The target is a bacterial HTH LytTR-type domain-containing protein, possibly just one domain of it: MWVLQRNREREVLIQTGDTVVKIPVSQILYIEKSKNYLEYHTRDQVYRIRGTIADVEDAFRKEGFSKCISGCLVNLKYVTKASKDTVWLSDITLPISRQRRNGFKEDLMRYMGGGY

The starting design is a 67-residue minibinder: DKKEELKRQFQHLQIMFSLIIEDFEEVLKEGGGGEKREKKLAKIRKDFEIFLKRFYKFLKKLEEFLQ

Co-folded model of the target and the binder:
């Protein structure tokens, strides 16, 4: 028997066609805008749901996400490397806009310095 | 798993340090003075203090793992 220390705080309900799927926020690597949809990228697949970054930004910032460009929220949990204009999630690379450079780096430093 | 946690904590330290180094390089490159340079240097000092605090915690955990 193992000691249960789980704190499942948030799940996202994703409607894909006729199916509704609940995914833990912790499994989302990044969220990217595509026209009128948000793409929720996980390790295994991409889920699309109508919406805008503005609609979800505040909620996901509370879950450890930060905006690298206007159309993309990155789960800081998965960042493996960063530079002034690029962030890496292992083999995935995402740009950091000039407008977000300082804010994103501050969020990342805070996350890495306050972790666990 | 303690081993994987140590690897993750070390990776976080690597990222924090790289961000501090990037800021330091920008200060050297700009050459300008004044308020902006002074503010960035203060930020570098603050961030480095946070880094050192986390680095010390990492060393303590590493010592426990090696026991």
């Amino acid at each position: 028997m193992w000691v249960l220390q789980r704190n499942r705080e948030r799940e996202v309900l994703i409607q894909t066609g006729d199916t509704v799927v609940k995914i833990p926020v912790s499994q989302i690597l990044y969220i990217e805008k595509s026209k009128n949809y948000l793409e929720y990228h996980t390790r295994d697949q991409v889920y699309r749901i109508r919406g805008t970054i503005a609609d979800v930004e505040d909620a996901f910032r509370k879950e450890g996400f930060s905006k690298c460009i206007s159309g993309c929220l990155v789960n800081l949990k998965y960042v493996t490397k960063a530079s002034k204009d690029t962030v890496w999630l292992s083999d995935i690379t995402l740009p950091i806009s000039r407008q977000r450079r300082n804010g994103f780096k501050e969020d990342l430093m805070r996350y890495m310095g306050g972790g666990y | 798993d303690k081993k994987e946690e140590l690897k993750r904590q070390f990776q976080h330290l690597q990222i924090m340090f790289s961000l501090i180094i990037e800021d330091f390089e920008e200060v050297l490159k700009e050459g300008g003075g004044g308020e902006k340079r002074e503010k960035k240097l203060a930020k570098i000092r603050k961030d480095f203090e946070i880094f050192l605090k986390r680095f010390y915690k990492f060393l303590k955990k590493l010592e426990e793992f090696l026991q």

The binder's first helix lies across a hydrophobic patch formed by the target's Val79, Leu108, Met109 and Met112, with the target's Lys84 and Lys105 at one edge. Its second helix touches the target's Met109. All structures and binding outcomes here are computed, and none has been measured. Each candidate is compared with the parent, the best design so far.

## Positions 5, 19 and 47

If we drop Glu5Phe + Leu19Ala + Asp47Glu from the panel, do we miss a better binder? No, predicted binding declines sharply, and no reliable complex emerges. The parent's Leu19 rests on the target's Lys105, Leu108 and Met109. Alanine probably leaves a gap there, though the other mutations may contribute.

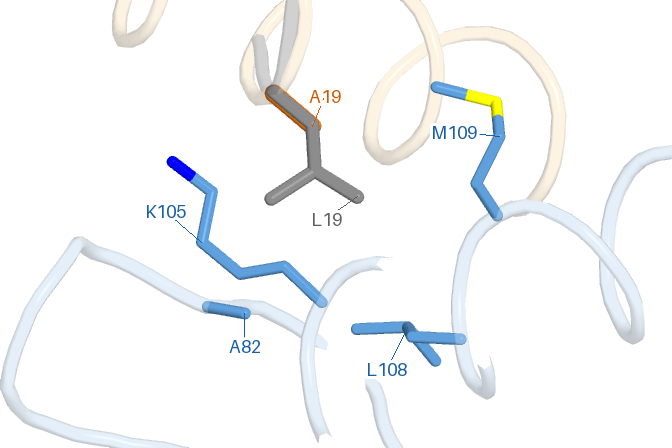
Leu19Ala laid onto the parent's pose near target Lys105, Leu108 and Met109, with the old side chain gray, the new orange and target residues blue. These views use one predicted model apiece and draw its polar contacts as dashes; only those that persist from model to model count as bonds in the text.

## Positions 9, 12 and 52

Does Gln9Met + His12Tyr + Leu52Ser favour or disfavour binding? It is predicted to do neither. The binder's Tyr12 lies against the target's Met112, as histidine does, while Met9 and Ser52 find no lasting partner. One ring seems to substitute for another.

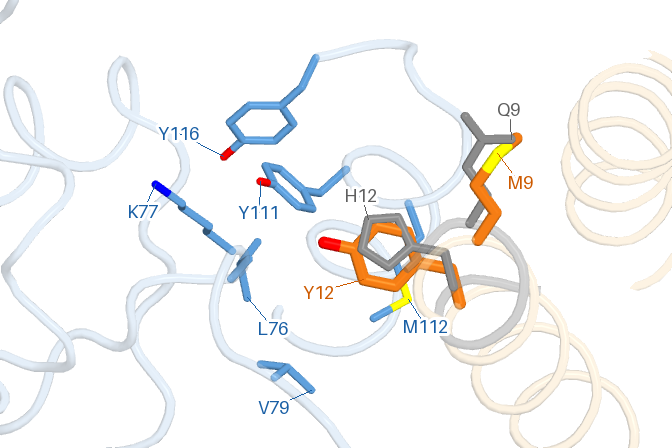
His12Tyr and Gln9Met, with target Lys77, Tyr111, Met112 and Tyr116.

## Positions 8 and 23

Does Arg8Met + Asp23Lys retain less affinity than the parent? No, its predicted affinity is about the same. The binder's Met8 only grazes the target. Lys23 gives up the salt bridge to target Lys105, and the binder's Glu22 leaves target Ser83 and Lys84. A new hydrogen bond from binder His12 to the target's Lys77 backbone may compensate.

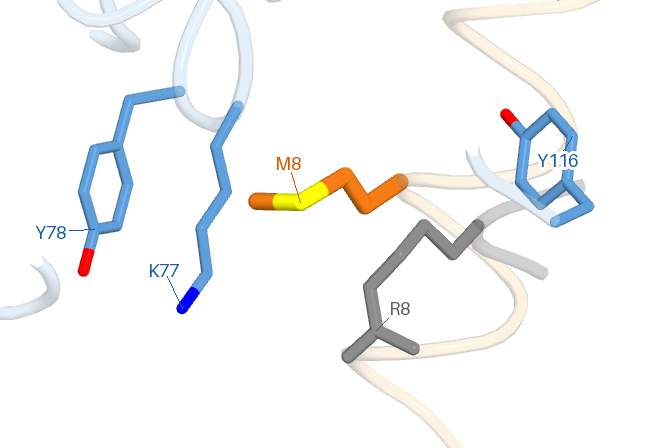
Arg8Met, with target Lys77, Tyr78 and Tyr116.

## Positions 12, 15 and 54

So if we introduce His12Trp + Ile15Ala + Arg54Gln, does binding go down? Yes, the prediction drops steeply, with no trustworthy pose. The parent's Ile15 nestles among target Val79, Thr80, Leu108 and Met112. Alanine could leave that space unfilled, or tryptophan could crowd it; this candidate cannot tell us which.

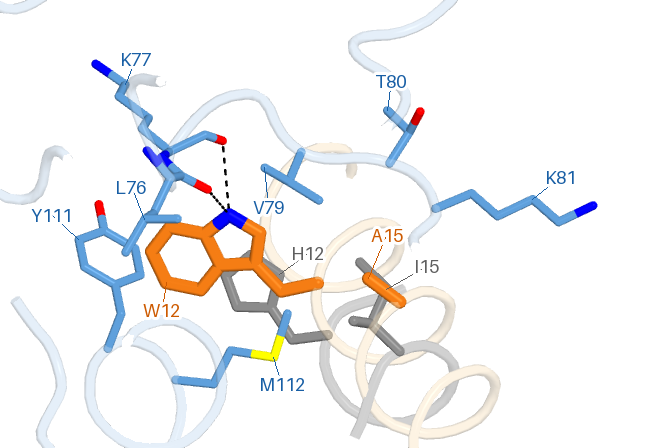
His12Trp and Ile15Ala, with target Val79, Thr80, Tyr111 and Met112.

## Positions 9, 15 and 54

Would skipping Gln9Met + Ile15Val + Arg54Phe cost us a better binder? No, it is predicted to bind about equally. The binder's smaller Val15 keeps target Leu108 and Met112 but loses Val79 and Thr80. Meanwhile, its Met9 and Phe54 both settle against target Tyr116. Gains and losses may cancel.

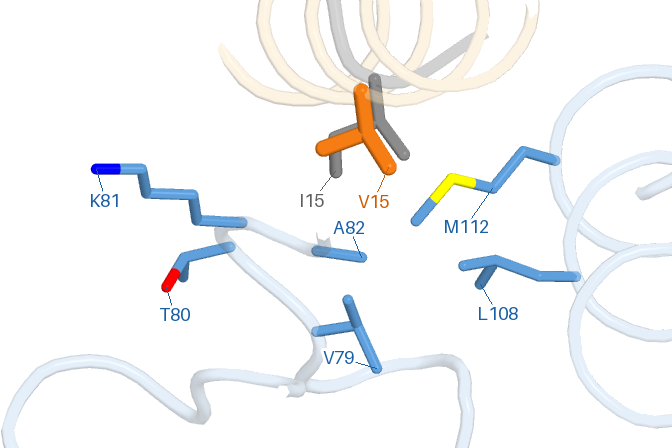
Ile15Val, with target Val79, Thr80, Leu108 and Met112.

## Positions 8 and 22

Is Arg8Lys + Glu22Arg a help or a hindrance? It strongly disfavours binding in the model. The binder's position 8 has no stable contact either way. Its Arg22 still reaches target Ser83 and Lys84, but lacks glutamate's salt bridge to Lys105. A positive charge beside those lysines is the likely problem.

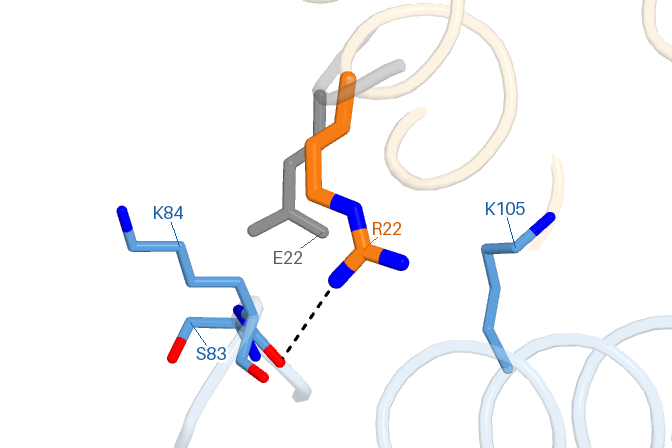
Glu22Arg, with target Ser83, Lys84 and Lys105.

## Position 22

Does Glu22Lys hold less affinity than the parent? Yes, it is predicted to hold less. The binder's Lys22 hydrogen-bonds to the backbone of target Ala82, but surrenders the contacts with Ser83, Lys84 and Lys105. This mutation comes alone, which strengthens the inference that positive charge is unwelcome here.

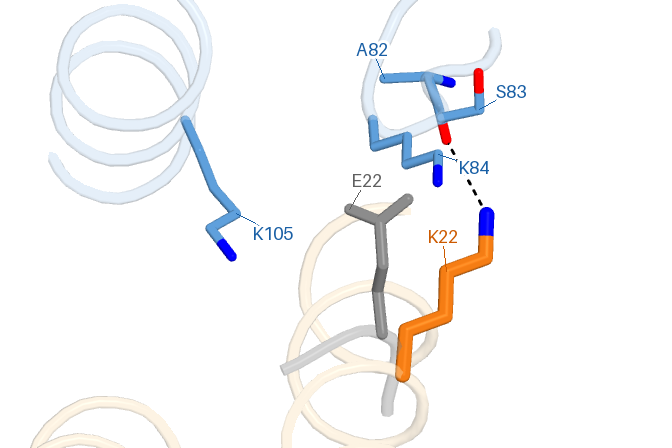
Glu22Lys, with target Ala82, Ser83, Lys84 and Lys105.

## Positions 11, 12 and 19

With Gln11His + His12Asn + Leu19Asn, does binding fall? Yes, predicted binding falls a long way, and the placement becomes uncertain. In the parent, Gln11 touches target Thr80, His12 touches Met112, and Leu19 covers Leu108 and Met109. Asparagine is a poor chemical match for that greasy surface, but the blame may be shared.

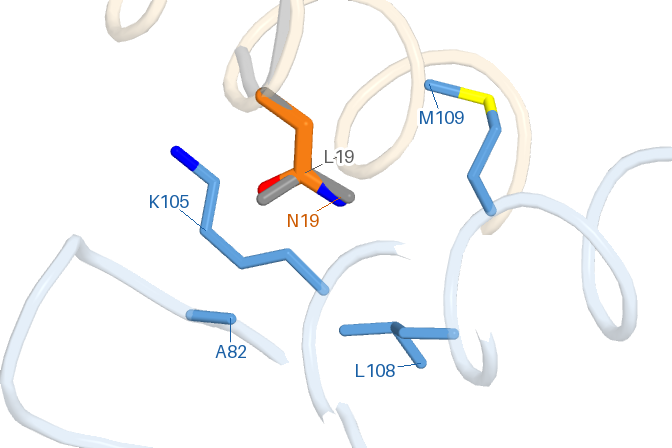
Leu19Asn laid onto the parent's pose, with target Ala82, Lys105, Leu108 and Met109.

## Positions 19 and 26

Suppose we set Leu19Gln + Glu26Val aside: are we missing a better binder? No, computed binding is far weaker, without a dependable pose. The parent's Glu26 merely brushes target Lys84, so suspicion falls on the binder's position 19. Glutamine has the length to replace leucine, but its amide wants hydrogen bonds that hydrophobic side chains cannot supply.

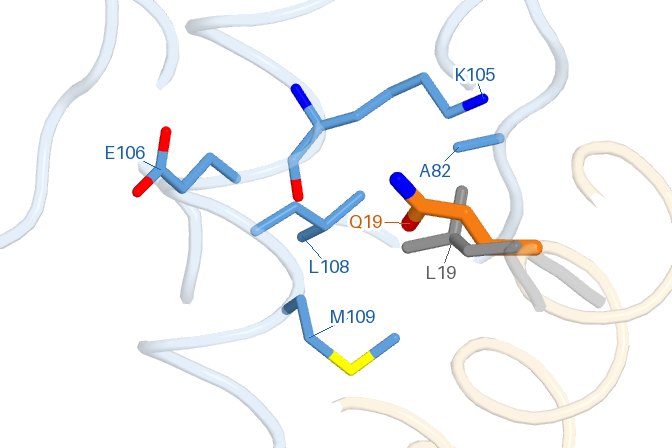
Leu19Gln laid onto the parent's pose, with target Lys105, Leu108 and Met109.

## Positions 15 and 29

Which way does Ile15Lys + Lys29Arg push binding? It heavily disfavours predicted binding, leaving no credible complex. The parent's Lys29 has no regular partner, and arginine keeps its charge. The likelier cause is the binder's Lys15, which would bury a charge among target Val79, Leu108 and Met112.

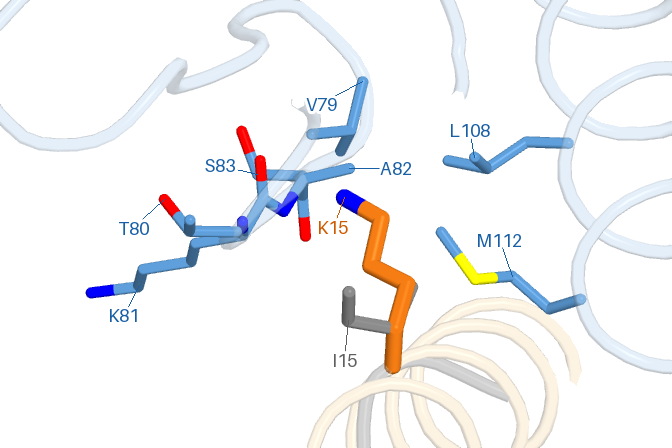
Ile15Lys laid onto the parent's pose, with target Val79, Thr80, Leu108 and Met112.

## Position 8

Does Arg8Glu give up affinity? No, modelled affinity stays about level. Neither side chain holds on to the target, which probably explains why this parent tolerates a charge reversal here.

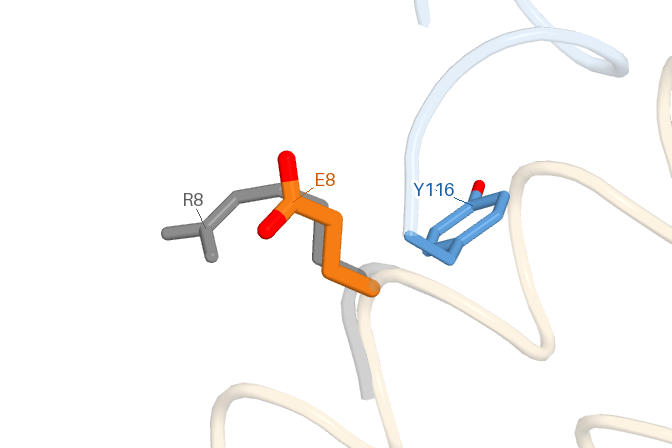
Arg8Glu, with target Tyr116.

## Positions 19 and 26 again

If we make Leu19Asp + Glu26Tyr, does binding suffer? Yes, it is predicted to drop greatly, and no convincing pose remains. The binder's Asp19 might seem a partner for target Lys105, but it also puts a charge where leucine covers Leu108 and Met109. Burying it probably costs too much, although Tyr26 is not cleared.

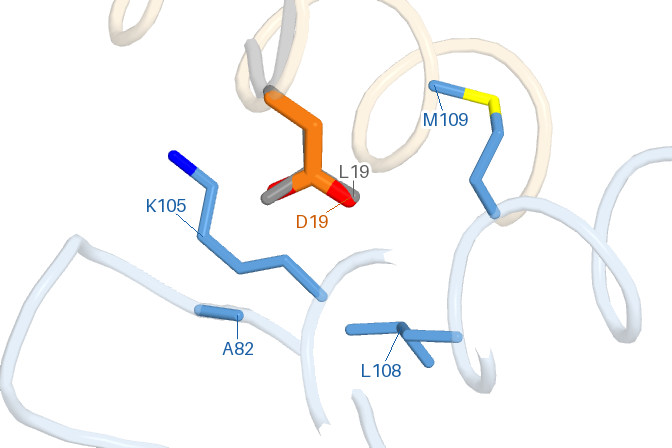
Leu19Asp laid onto the parent's pose, with target Ala82, Lys105, Leu108 and Met109.

## Positions 23 and 54

Would leaving out Asp23Glu + Arg54Thr mean missing a better binder? Yes, it is predicted to bind better, and it becomes the parent. The binder's Glu23 keeps the salt bridge to target Lys105, and Thr54 sits against target Gly113, which arginine only skims. The binder's Glu26 also pairs with target Lys84, while its Ile15 loses some packing. A slightly shifted fit may be responsible, but neither mutation can claim sole credit.

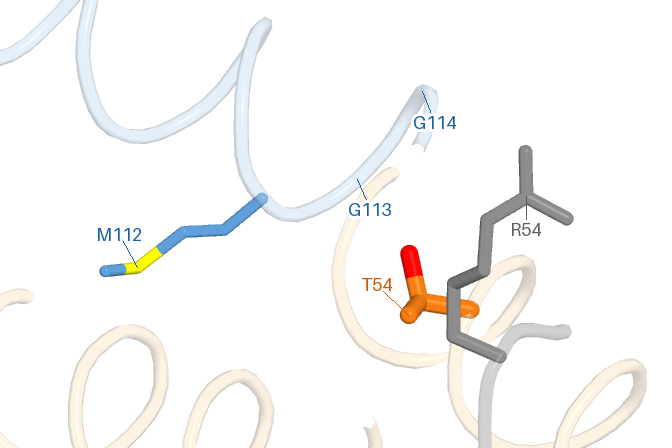
Arg54Thr, with target Met112, Gly113 and Gly114.

## Position 43

Does Lys43Ser work for or against binding? It favours binding in the prediction and joins the parent. The binder's Lys43 has no settled contact, whereas Ser43 hydrogen-bonds to target Lys105. The binder's Glu23 and Asp47 now press against that lysine too, as Leu19 leaves both it and target Leu108. Removing a positive charge plausibly lets polar partners gather around Lys105.

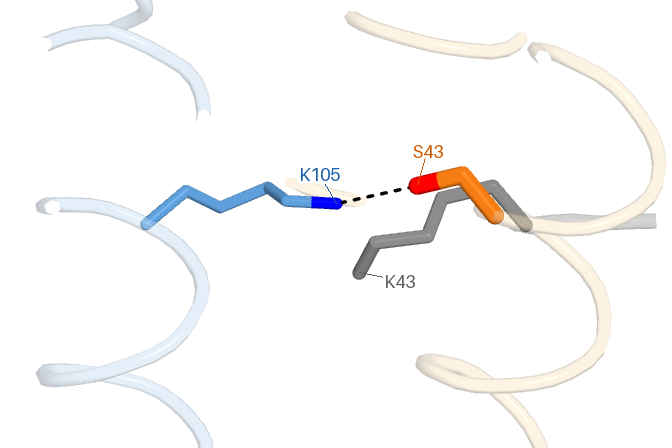
Lys43Ser, with target Lys105.

## Positions 22 and 26

Does Glu22Tyr + Glu26Gln retain less affinity than this parent? Yes, less is predicted. The binder's Tyr22 still leans on target Lys84, but loses the hydrogen bond to its backbone and the contact with Ser83. The binder's neutral Gln26 forfeits the salt bridge to Lys84. Together, the mutations appear to loosen this positively charged edge.

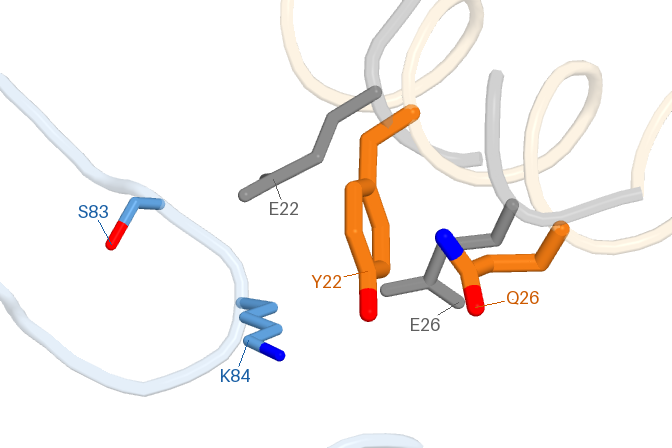
Glu22Tyr and Glu26Gln, with target Ser83 and Lys84.

## Positions 9, 12 and 54

So if we introduce Gln9Met + His12Tyr + Thr54Phe, does binding go down? No, predicted binding goes up, and these mutations are carried forward. All three new side chains pack against target Tyr116, with Tyr12 keeping Met112 and Phe54 covering Met112 and Gly113. The binder's Arg8 also gains hydrogen bonds to the backbone of target Lys77 and Val79.

These residues appeared earlier without a net gain, in other combinations and on another parent. They may work best together, as a hydrophobic cradle for the target's terminal tyrosine.

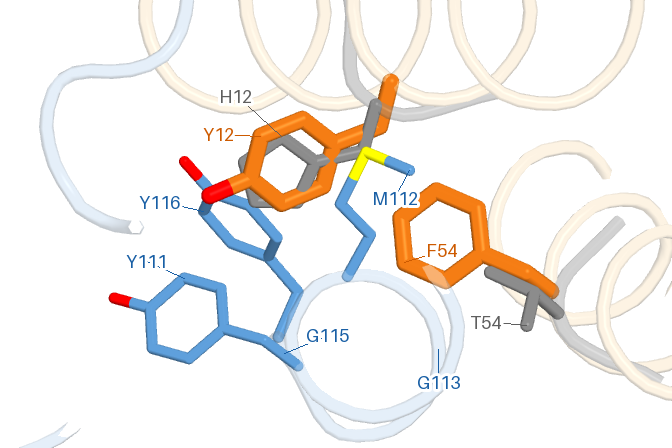
Thr54Phe and His12Tyr, with target Met112, Gly113 and Tyr116.

## Position 9

Do we lose a better binder by discarding Met9Glu? No, predicted binding declines dramatically. The binder's Met9 lies against target Tyr116, while Glu9 makes no lasting contact, and the binder's Glu5 and Arg8 lose that tyrosine as well. A charge here seems to disrupt the packing around the ring.

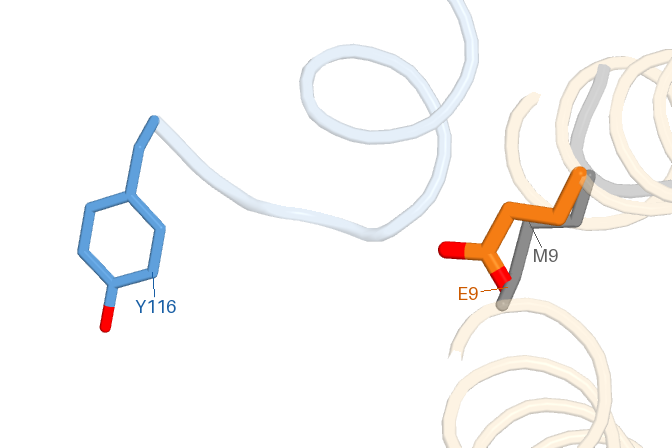
Met9Glu, with target Tyr116.

## What the target wants

The best design carries Gln9Met + His12Tyr + Asp23Glu + Lys43Ser + Thr54Phe, with Phe54 ultimately replacing the original arginine. It is predicted to bind far better than the start, through a confidently modelled interface: DKKEELKRMFQYLQIMFSLIIEEFEEVLKEGGGGEKREKKLASIRKDFEIFLKFFYKFLKKLEEFLQ

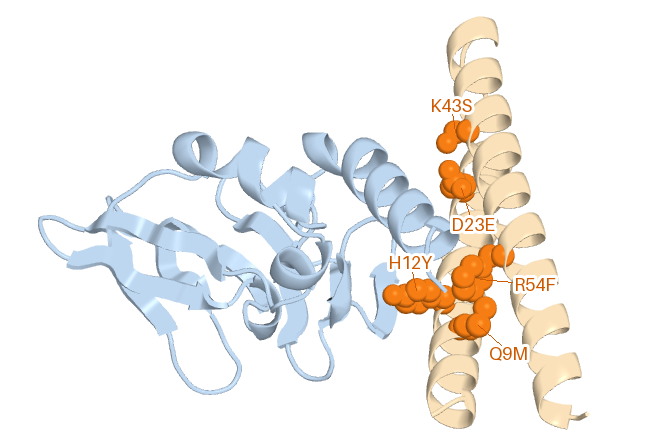
The final complex, with the target pale blue, the binder pale orange and side chains that differ from the start as orange spheres.

The predictions favour a hydrophobic centre at binder positions 15 and 19. In the final design, Ile15 meets target Val79, Thr80, Lys81 and Met112, while Leu19 rests on Ala82 and Ser83. Valine is tolerated at 15. Every candidate with alanine or a polar residue at either position fares far worse, though always alongside other mutations.

At one end, they favour nonpolar and aromatic side chains around target Met112 and Tyr116, supplied by the binder's Met9, Tyr12 and Phe54. At the other, they favour acidic and small polar partners for the target's lysines: binder Glu22 and Glu26 at Lys84, and Glu23, Ser43 and Asp47 at Lys105, although the acid at 23 is dispensable in one early candidate.

The choices to avoid, on these predictions, are a positive charge at binder position 22, removing the acids at 22 and 26 together, glutamate at 9, and tiny or polar side chains at 15 and 19.